Tuning a nanobody against a DUF1905 domain-containing protein

The target is a DUF1905 domain-containing protein from Bacteroidota.

Target sequence: MVSFIATLLQFDKQGEKTGWTYIEIPADIAGKIKPGNKKSFRVKGKLDNFSIKAVSVLPMGGGNFILAVNATMRKGIGKRKGAMVKVQLQEDKAEIKLNADLLACLQEDPDAQTHFNKLPKGHQQYFSKWIESAKTEPTKTNRLTKALVALGKGWGFSEMMRAAKKDKEGF

Starting nanobody, numbered sequentially along the chain: EVQLVESGGGLVQPGGSLRLSCVGSGRNYRLPNVGWYRQAPGQEPEFLARIIGRDLTGYADSVKGRFTISRDLAKSTVYLQMDYLKPEDTAVYYCNAVDLETNEEAWGQGTQVTVSS

The two are predicted to dock like this:
Amino acid sequence: MVSFIATLLQFDKQGEKTGWTYIEIPADIAGKIKPGNKKSFRVKGKLDNFSIKAVSVLPMGGGNFILAVNATMRKGIGKRKGAMVKVQLQEDKAEIKLNADLLACLQEDPDAQTHFNKLPKGHQQYFSKWIESAKTEPTKTNRLTKALVALGKGWGFSEMMRAAKKDKEGF
Amino acid sequence: EVQLVESGGGLVQPGGSLRLSCVGSGRNYRLPNVGWYRQAPGQEPEFLARIIGRDLTGYADSVKGRFTISRDLAKSTVYLQMDYLKPEDTAVYYCNAVDLETNEEAWGQGTQVTVSS
């Protein structure tokens, strides 16, 4: 757990309906949390007394990162831009669970599995979350089938969704 | 749900230039922070550049001085200008945006950049 003080920053306060808020994680602090890392990673800990988990920190180059402070976090700390916040962070190493049925089916389809494993983790999560968001088992099974077909074709999630929309529109 | 589409990839000779575009589709027209990443075969994705709001930018050391990130807020588009391209820049290039309310990342499908004579 690494502790430091950060200022709540808001950029482009004039350019959106609601400006977004962030804190900077300087390179020396980021290096204490996850040494030698220059890619996005997830953190857990506290902003003041408000607990956070599975929050992405995003690289800005030079080993510096930012952490977006969403509406829930701002409400929890009761602070606005310009205020100082006590930050306590450690790497959140909890694996993001991918849908178990998807993984099981991929084990039986080597071409789809190879393609899936090449995708960035965020893209893998798109397929998994889409399947899990189904409200019924028939819908979940249909989404699983579509994902496997698309992955077997070497497609990403966006390609699959565009093809599905095209079929729905009666082409 | 947020969908991103990259474009502008292709084949270019060493020393050449390309400009990539990242456009948000559907109802997710706000791109408050957008990052560019690339992935060569068998490698982990590499961060390249990020833009926050109008013009706060950050770059990886590997591309600083050669790549420039910019945006057109009216078109909800983020650009990556890539100059002095090298064979080592060959990869699939992805843009990424973060949803401020859910803290979830959105990724594009990628665009291939090949630097070869």

Every structure and outcome here reflects how a computer model sees the interface, and none is a laboratory measurement.

The first candidate carries P32A and N33F in the nanobody's CDR1, and the predicted effect is positive. Both original residues rest against the target's W20, as do their replacements, but F33 also reaches Y22, I66 and A68. Elsewhere, the nanobody's I52 picks up target Y22, and its R54 picks up F11. A phenyl ring plausibly suits this hydrophobic patch better than a small polar amide, though the two mutations share the credit. This becomes the running best.

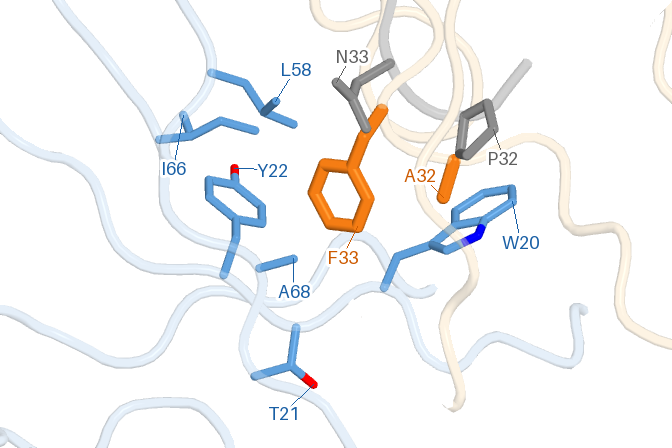
N33F and P32A beside target W20, Y22, I66 and A68, with old side chains in gray, new ones in orange and target residues in blue. In every panel, a dashed line is a polar contact in that particular model; some don't hold up in repeat predictions, and the text doesn't count them.

Next comes L100R in CDR3, which leaves predicted binding about the same. Leucine and arginine both lie against the target's G19, and the added charge finds no partner. The running best keeps its leucine.

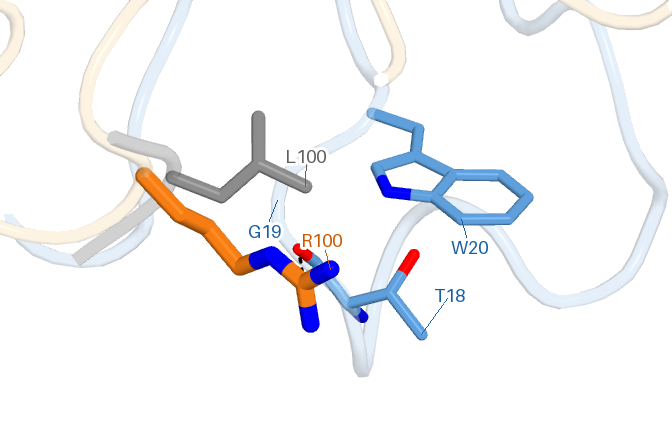
L100R near target T18, G19 and W20, with the old binder laid onto the new pose.

Pairing F33Y with I52W in CDR2 is predicted to destabilize the complex severely. No reliable binding arrangement emerges, so there are no new contacts to read. F33 and I52 both lean on the target's Y22 and I66, and enlarging the two together may overcrowd that shared surface. The pair is dropped.

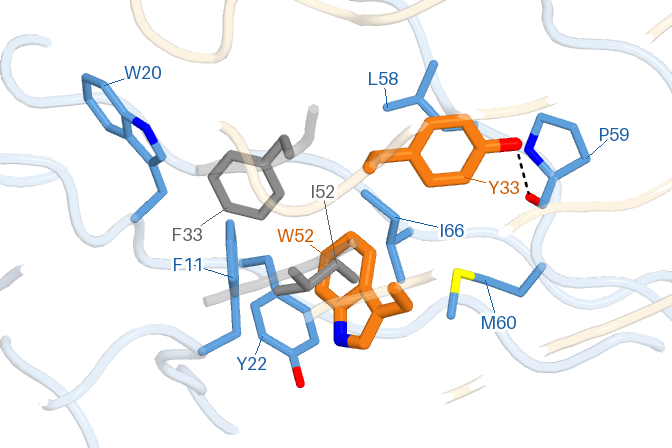
F33Y and I52W with target W20, Y22, M60 and I66.

With V98M in CDR3, the predicted effect is neutral. Valine touches the target's L58, and the longer methionine keeps that contact while reaching A68. There seems to be room for a longer side chain, but the extra reach brings no clear benefit, and valine stays.

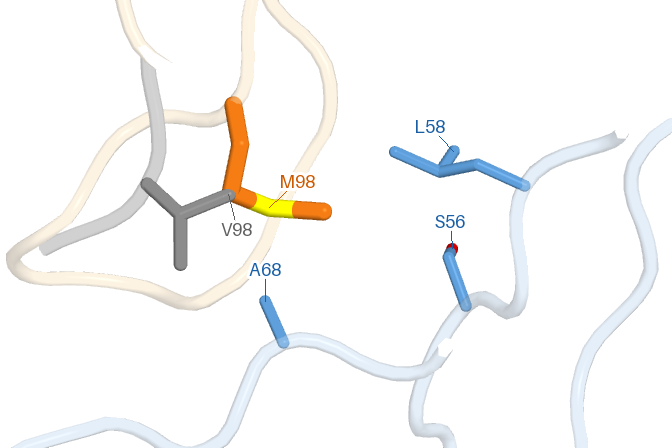
V98M beside target S56, L58 and A68.

F33R together with I52F has a strongly negative predicted effect. Again the nanobody cannot be placed with confidence. Arginine would bring a charge into the hydrophobic patch that F33 covers, while phenylalanine adds bulk next door. Either could be responsible, and neither is kept.

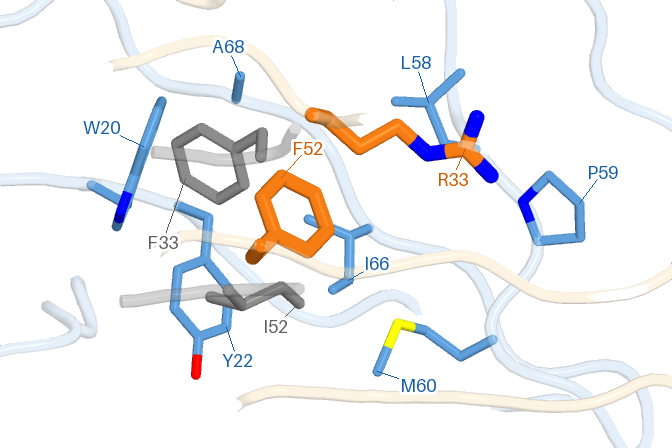
F33R and I52F with target Y22, M60, I66 and A68.

The combination of L31T in CDR1 and R50Y in CDR2 is predicted to weaken binding. R50 lies along the target's L58 and M60 and hydrogen bonds to the backbone of P59, whereas tyrosine retains only M60. T31 gains a backbone hydrogen bond with target W20, which leucine only grazes, but the whole nanobody shifts. Its A32 and F33 leave W20, and F33 trades Y22 for L58. New contacts with target F11 apparently do not make up for this, so the running best stands.

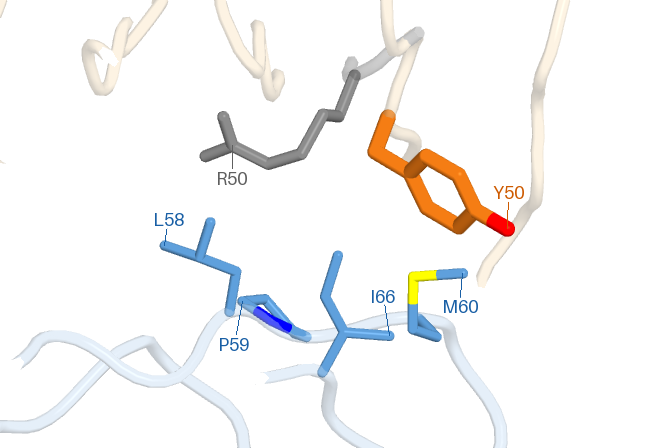
R50Y beside target L58, P59, M60 and I66.

On its own, the CDR2 mutation R54S is predicted to strengthen binding. The arginine rests on the target's F11 and K13, holding its positive charge close to that of the lysine. Serine hardly reaches either residue. Relief from charge repulsion is the likely explanation, and it shows that giving up a contact can pay. S54 joins the running best.

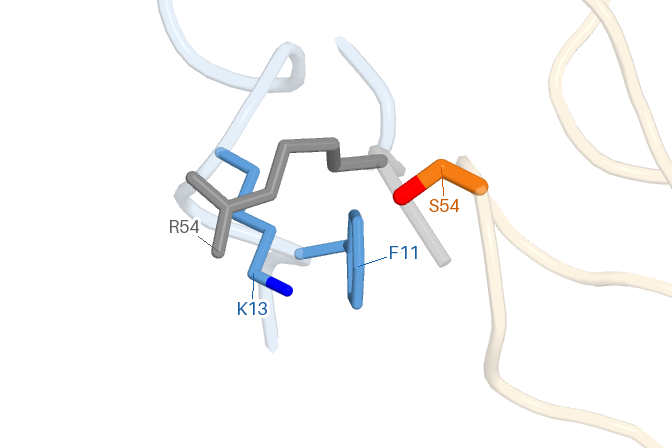
R54S next to target F11 and K13.

The next candidate combines D55W and G58E in CDR2 with E105S in CDR3, and it is predicted to weaken binding sharply. It yields no trustworthy pose. In the running best, D55 forms a salt bridge with the target's K13, while E105 hydrogen bonds to S40 and lies against S56 and L58. Both acidic side chains disappear just as a new one replaces a glycine near target M60. The causes cannot be separated, and all three mutations are discarded.

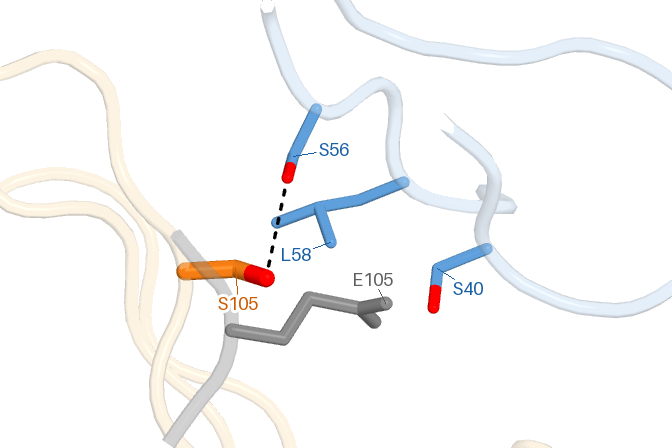
E105S with target S40, S56 and L58.

For A32Y, R50L and E104A together, the predicted effect is strongly negative. Y32 adds the target's T18 to its W20 contact. L50 still covers target L58 and M60, but its hydrocarbon side chain cannot hydrogen bond to P59. In CDR3, A104 gives up the salt bridge with target K129. The nanobody's F33 and I52 also slip off Y22, though they find L58 and F11 respectively. The added packing seems a poor exchange for two polar anchors, and the candidate is set aside.

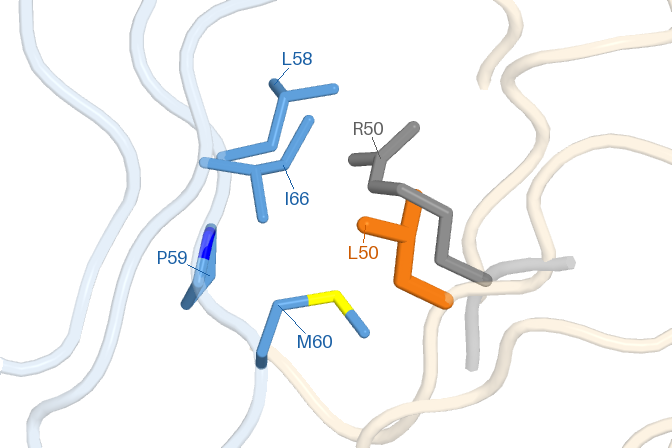
R50L beside target L58, P59, M60 and I66.

Introducing A32V and V98W is predicted to destabilize the complex. V32 touches the target's F11 as well as W20, and W98 touches S56 as well as L58. The nanobody's framework Q109 even gains a hydrogen bond to target R162, while its E105 loses S56. Tryptophan may be crowding that glutamate, but the contacts do not clearly explain the decline. Neither mutation is carried forward.

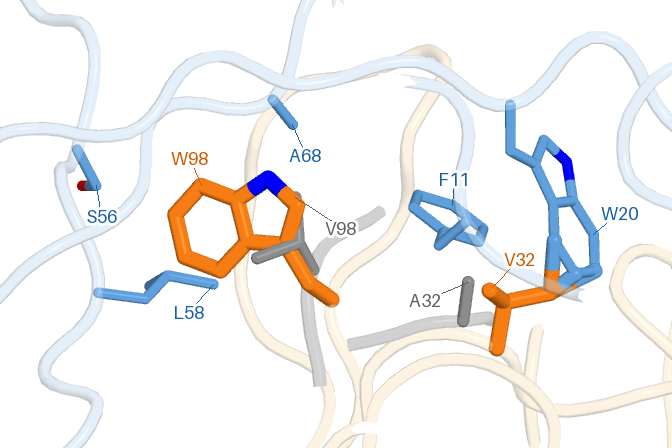
V98W and A32V with target F11, W20, S56 and L58.

I52E with V98A is predicted to weaken binding greatly. Isoleucine sits among the target's Y22, M60 and I66, and glutamate abandons all three for F11. Alanine, meanwhile, scarcely reaches target L58. The nanobody gains an L56 contact with M60 and a backbone hydrogen bond between E101 and N70, but stripping hydrophobic cover from two places probably costs more. The running best is unchanged.

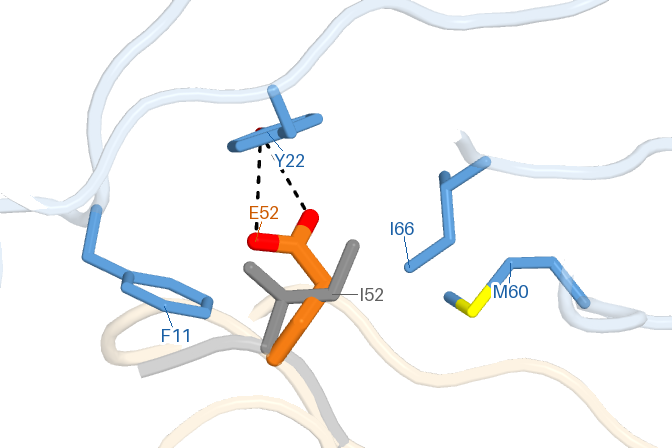
I52E with target F11, Y22, M60 and I66.

A candidate bearing F33W plus the CDR2 mutations D55P and Y59H has a negative predicted effect. W33 spreads across the target's Y22, L58, I66, L67 and A68 but leaves W20. Proline removes the salt bridge to target K13, and H59 stays as peripheral as the tyrosine was. The nanobody's E105 also loses S56 and L58. The larger ring, the missing salt bridge or both could be at fault, and the set is dropped.

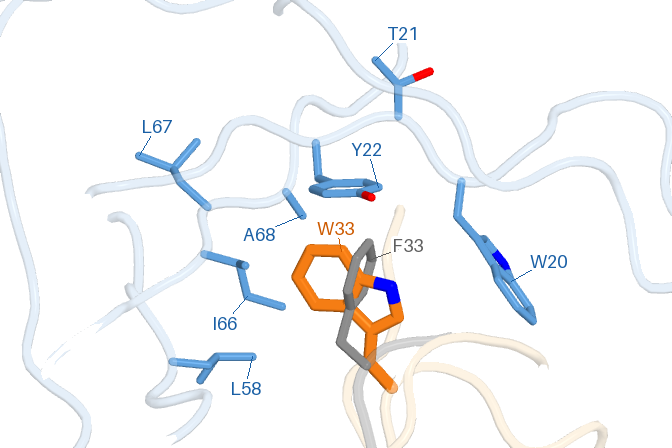
F33W among target W20, Y22, L58, I66, L67 and A68.

R50K and G53V, both in CDR2, are predicted to destabilize the complex drastically. No dependable pose is found. Lysine preserves the charge but is shorter than arginine and may miss the backbone of target P59. Valine puts a branched side chain where glycine skims the target's F11 and W20, which could strain the loop. With either explanation open, R50 and G53 remain.

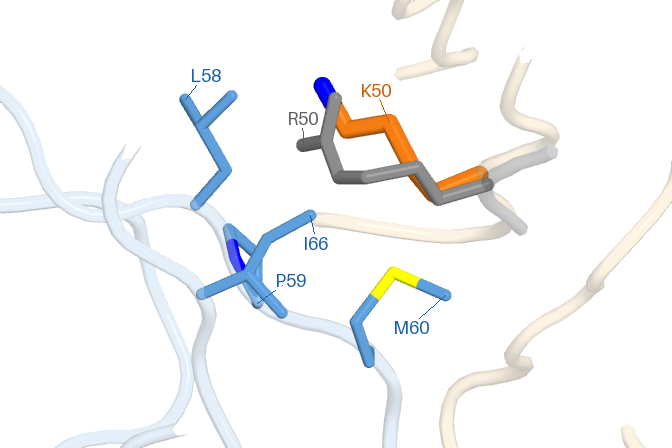
R50K near target L58, P59, M60 and I66.

The single mutation Y59W makes little difference to predicted binding. Tyrosine only brushes the target's M60, G61 and G62. With tryptophan, a hydrogen bond forms between the backbones of this residue and M60, but the larger ring itself gains no steady contact. The running best retains tyrosine.

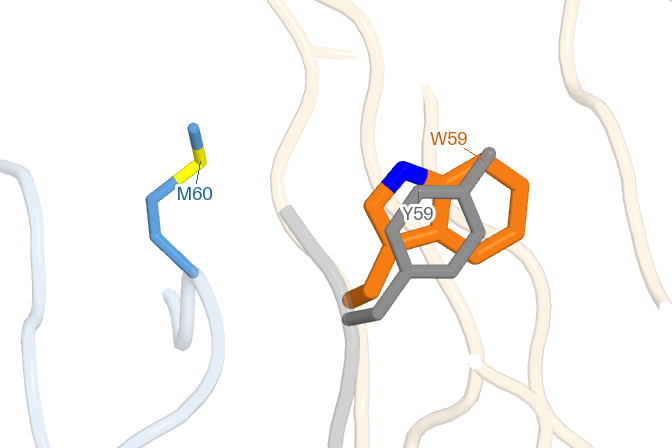
Y59W next to target M60.

Changing all three CDRs at once, with Y29D, L56R and V98F, is predicted to stabilize the complex. Y29 has no steady partner, whereas D29 makes a backbone hydrogen bond with the target's W20. L56 only grazes target Y22, whereas R56 forms a salt bridge with E24. F98 keeps L58 and adds A68. These gains appear to outweigh the loss of the nanobody's F33 contact with W20, its E105 contact with S56 and its G108 hydrogen bond with H123. Methionine at 98 also reached A68 without benefit, so the new polar contacts may matter, but no mutation can be credited alone. All three enter the running best.

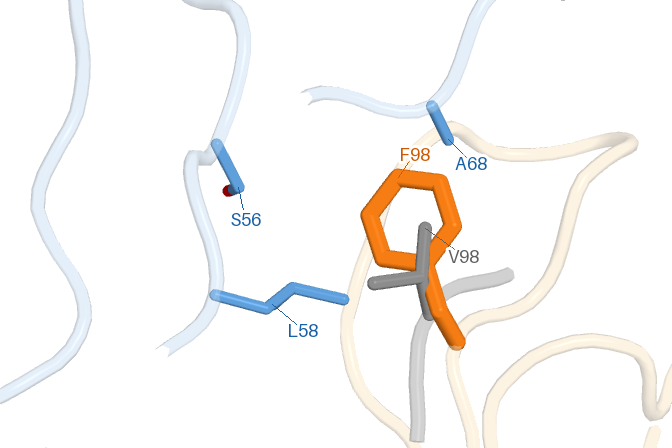
V98F beside target S56, L58 and A68.

With A32P, S54D and F98L, the predicted effect is about neutral. Proline rests on the target's W20 just as alanine does, and D54 makes fuller contact with F11 than serine. L98 holds target L58 but lets go of A68, while the nanobody's G108 regains its backbone hydrogen bond with H123. Small gains and losses may cancel, and the running best stays.

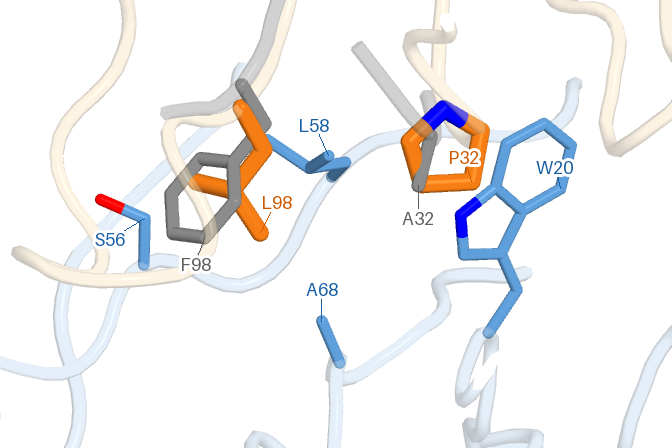
F98L and A32P with target W20, S56, L58 and A68.

The best design overall therefore carries Y29D, P32A, N33F, R54S, L56R and V98F. It is predicted to bind far better than the starting nanobody, with moderate confidence in the modelled interface.

Final nanobody: EVQLVESGGGLVQPGGSLRLSCVGSGRNDRLAFVGWYRQAPGQEPEFLARIIGSDRTGYADSVKGRFTISRDLAKSTVYLQMDYLKPEDTAVYYCNAFDLETNEEAWGQGTQVTVSS

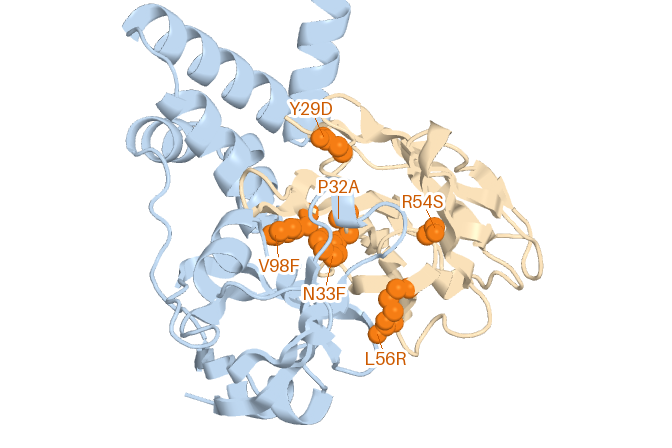
The whole final complex, with the target in pale blue, the nanobody in pale orange and side chains that differ from the start as orange spheres.

The predictions favor a binder that covers the target's hydrophobic strand surface of Y22, L58, M60, I66 and A68, along with nearby W20. On the nanobody, that means phenylalanine at 33, isoleucine at 52 and a medium to large hydrophobic residue at 98, where phenylalanine serves and methionine and leucine look tolerable. Framework F47 extends the cover over target P59 to G61, and A32 and L100 meet W20.

Around this core, the predictions favor matched polar partners. Binder R50 reaches the backbone of target P59, and binder E105 hydrogen bonds to target S40 and Y126. Binder E44, R56 and E104 pair with target K39, E24 and K129 respectively, and binder D29 makes a backbone hydrogen bond with W20.

The clearest thing to avoid, by these predictions, is arginine at binder position 54, beside the target's K13. Every candidate that replaces R50, I52, F33 or D55, or puts tryptophan or alanine at 98, also fares worse, though always in company with other mutations. Extra bulk and extra contacts alone do not reliably improve predicted binding to this target.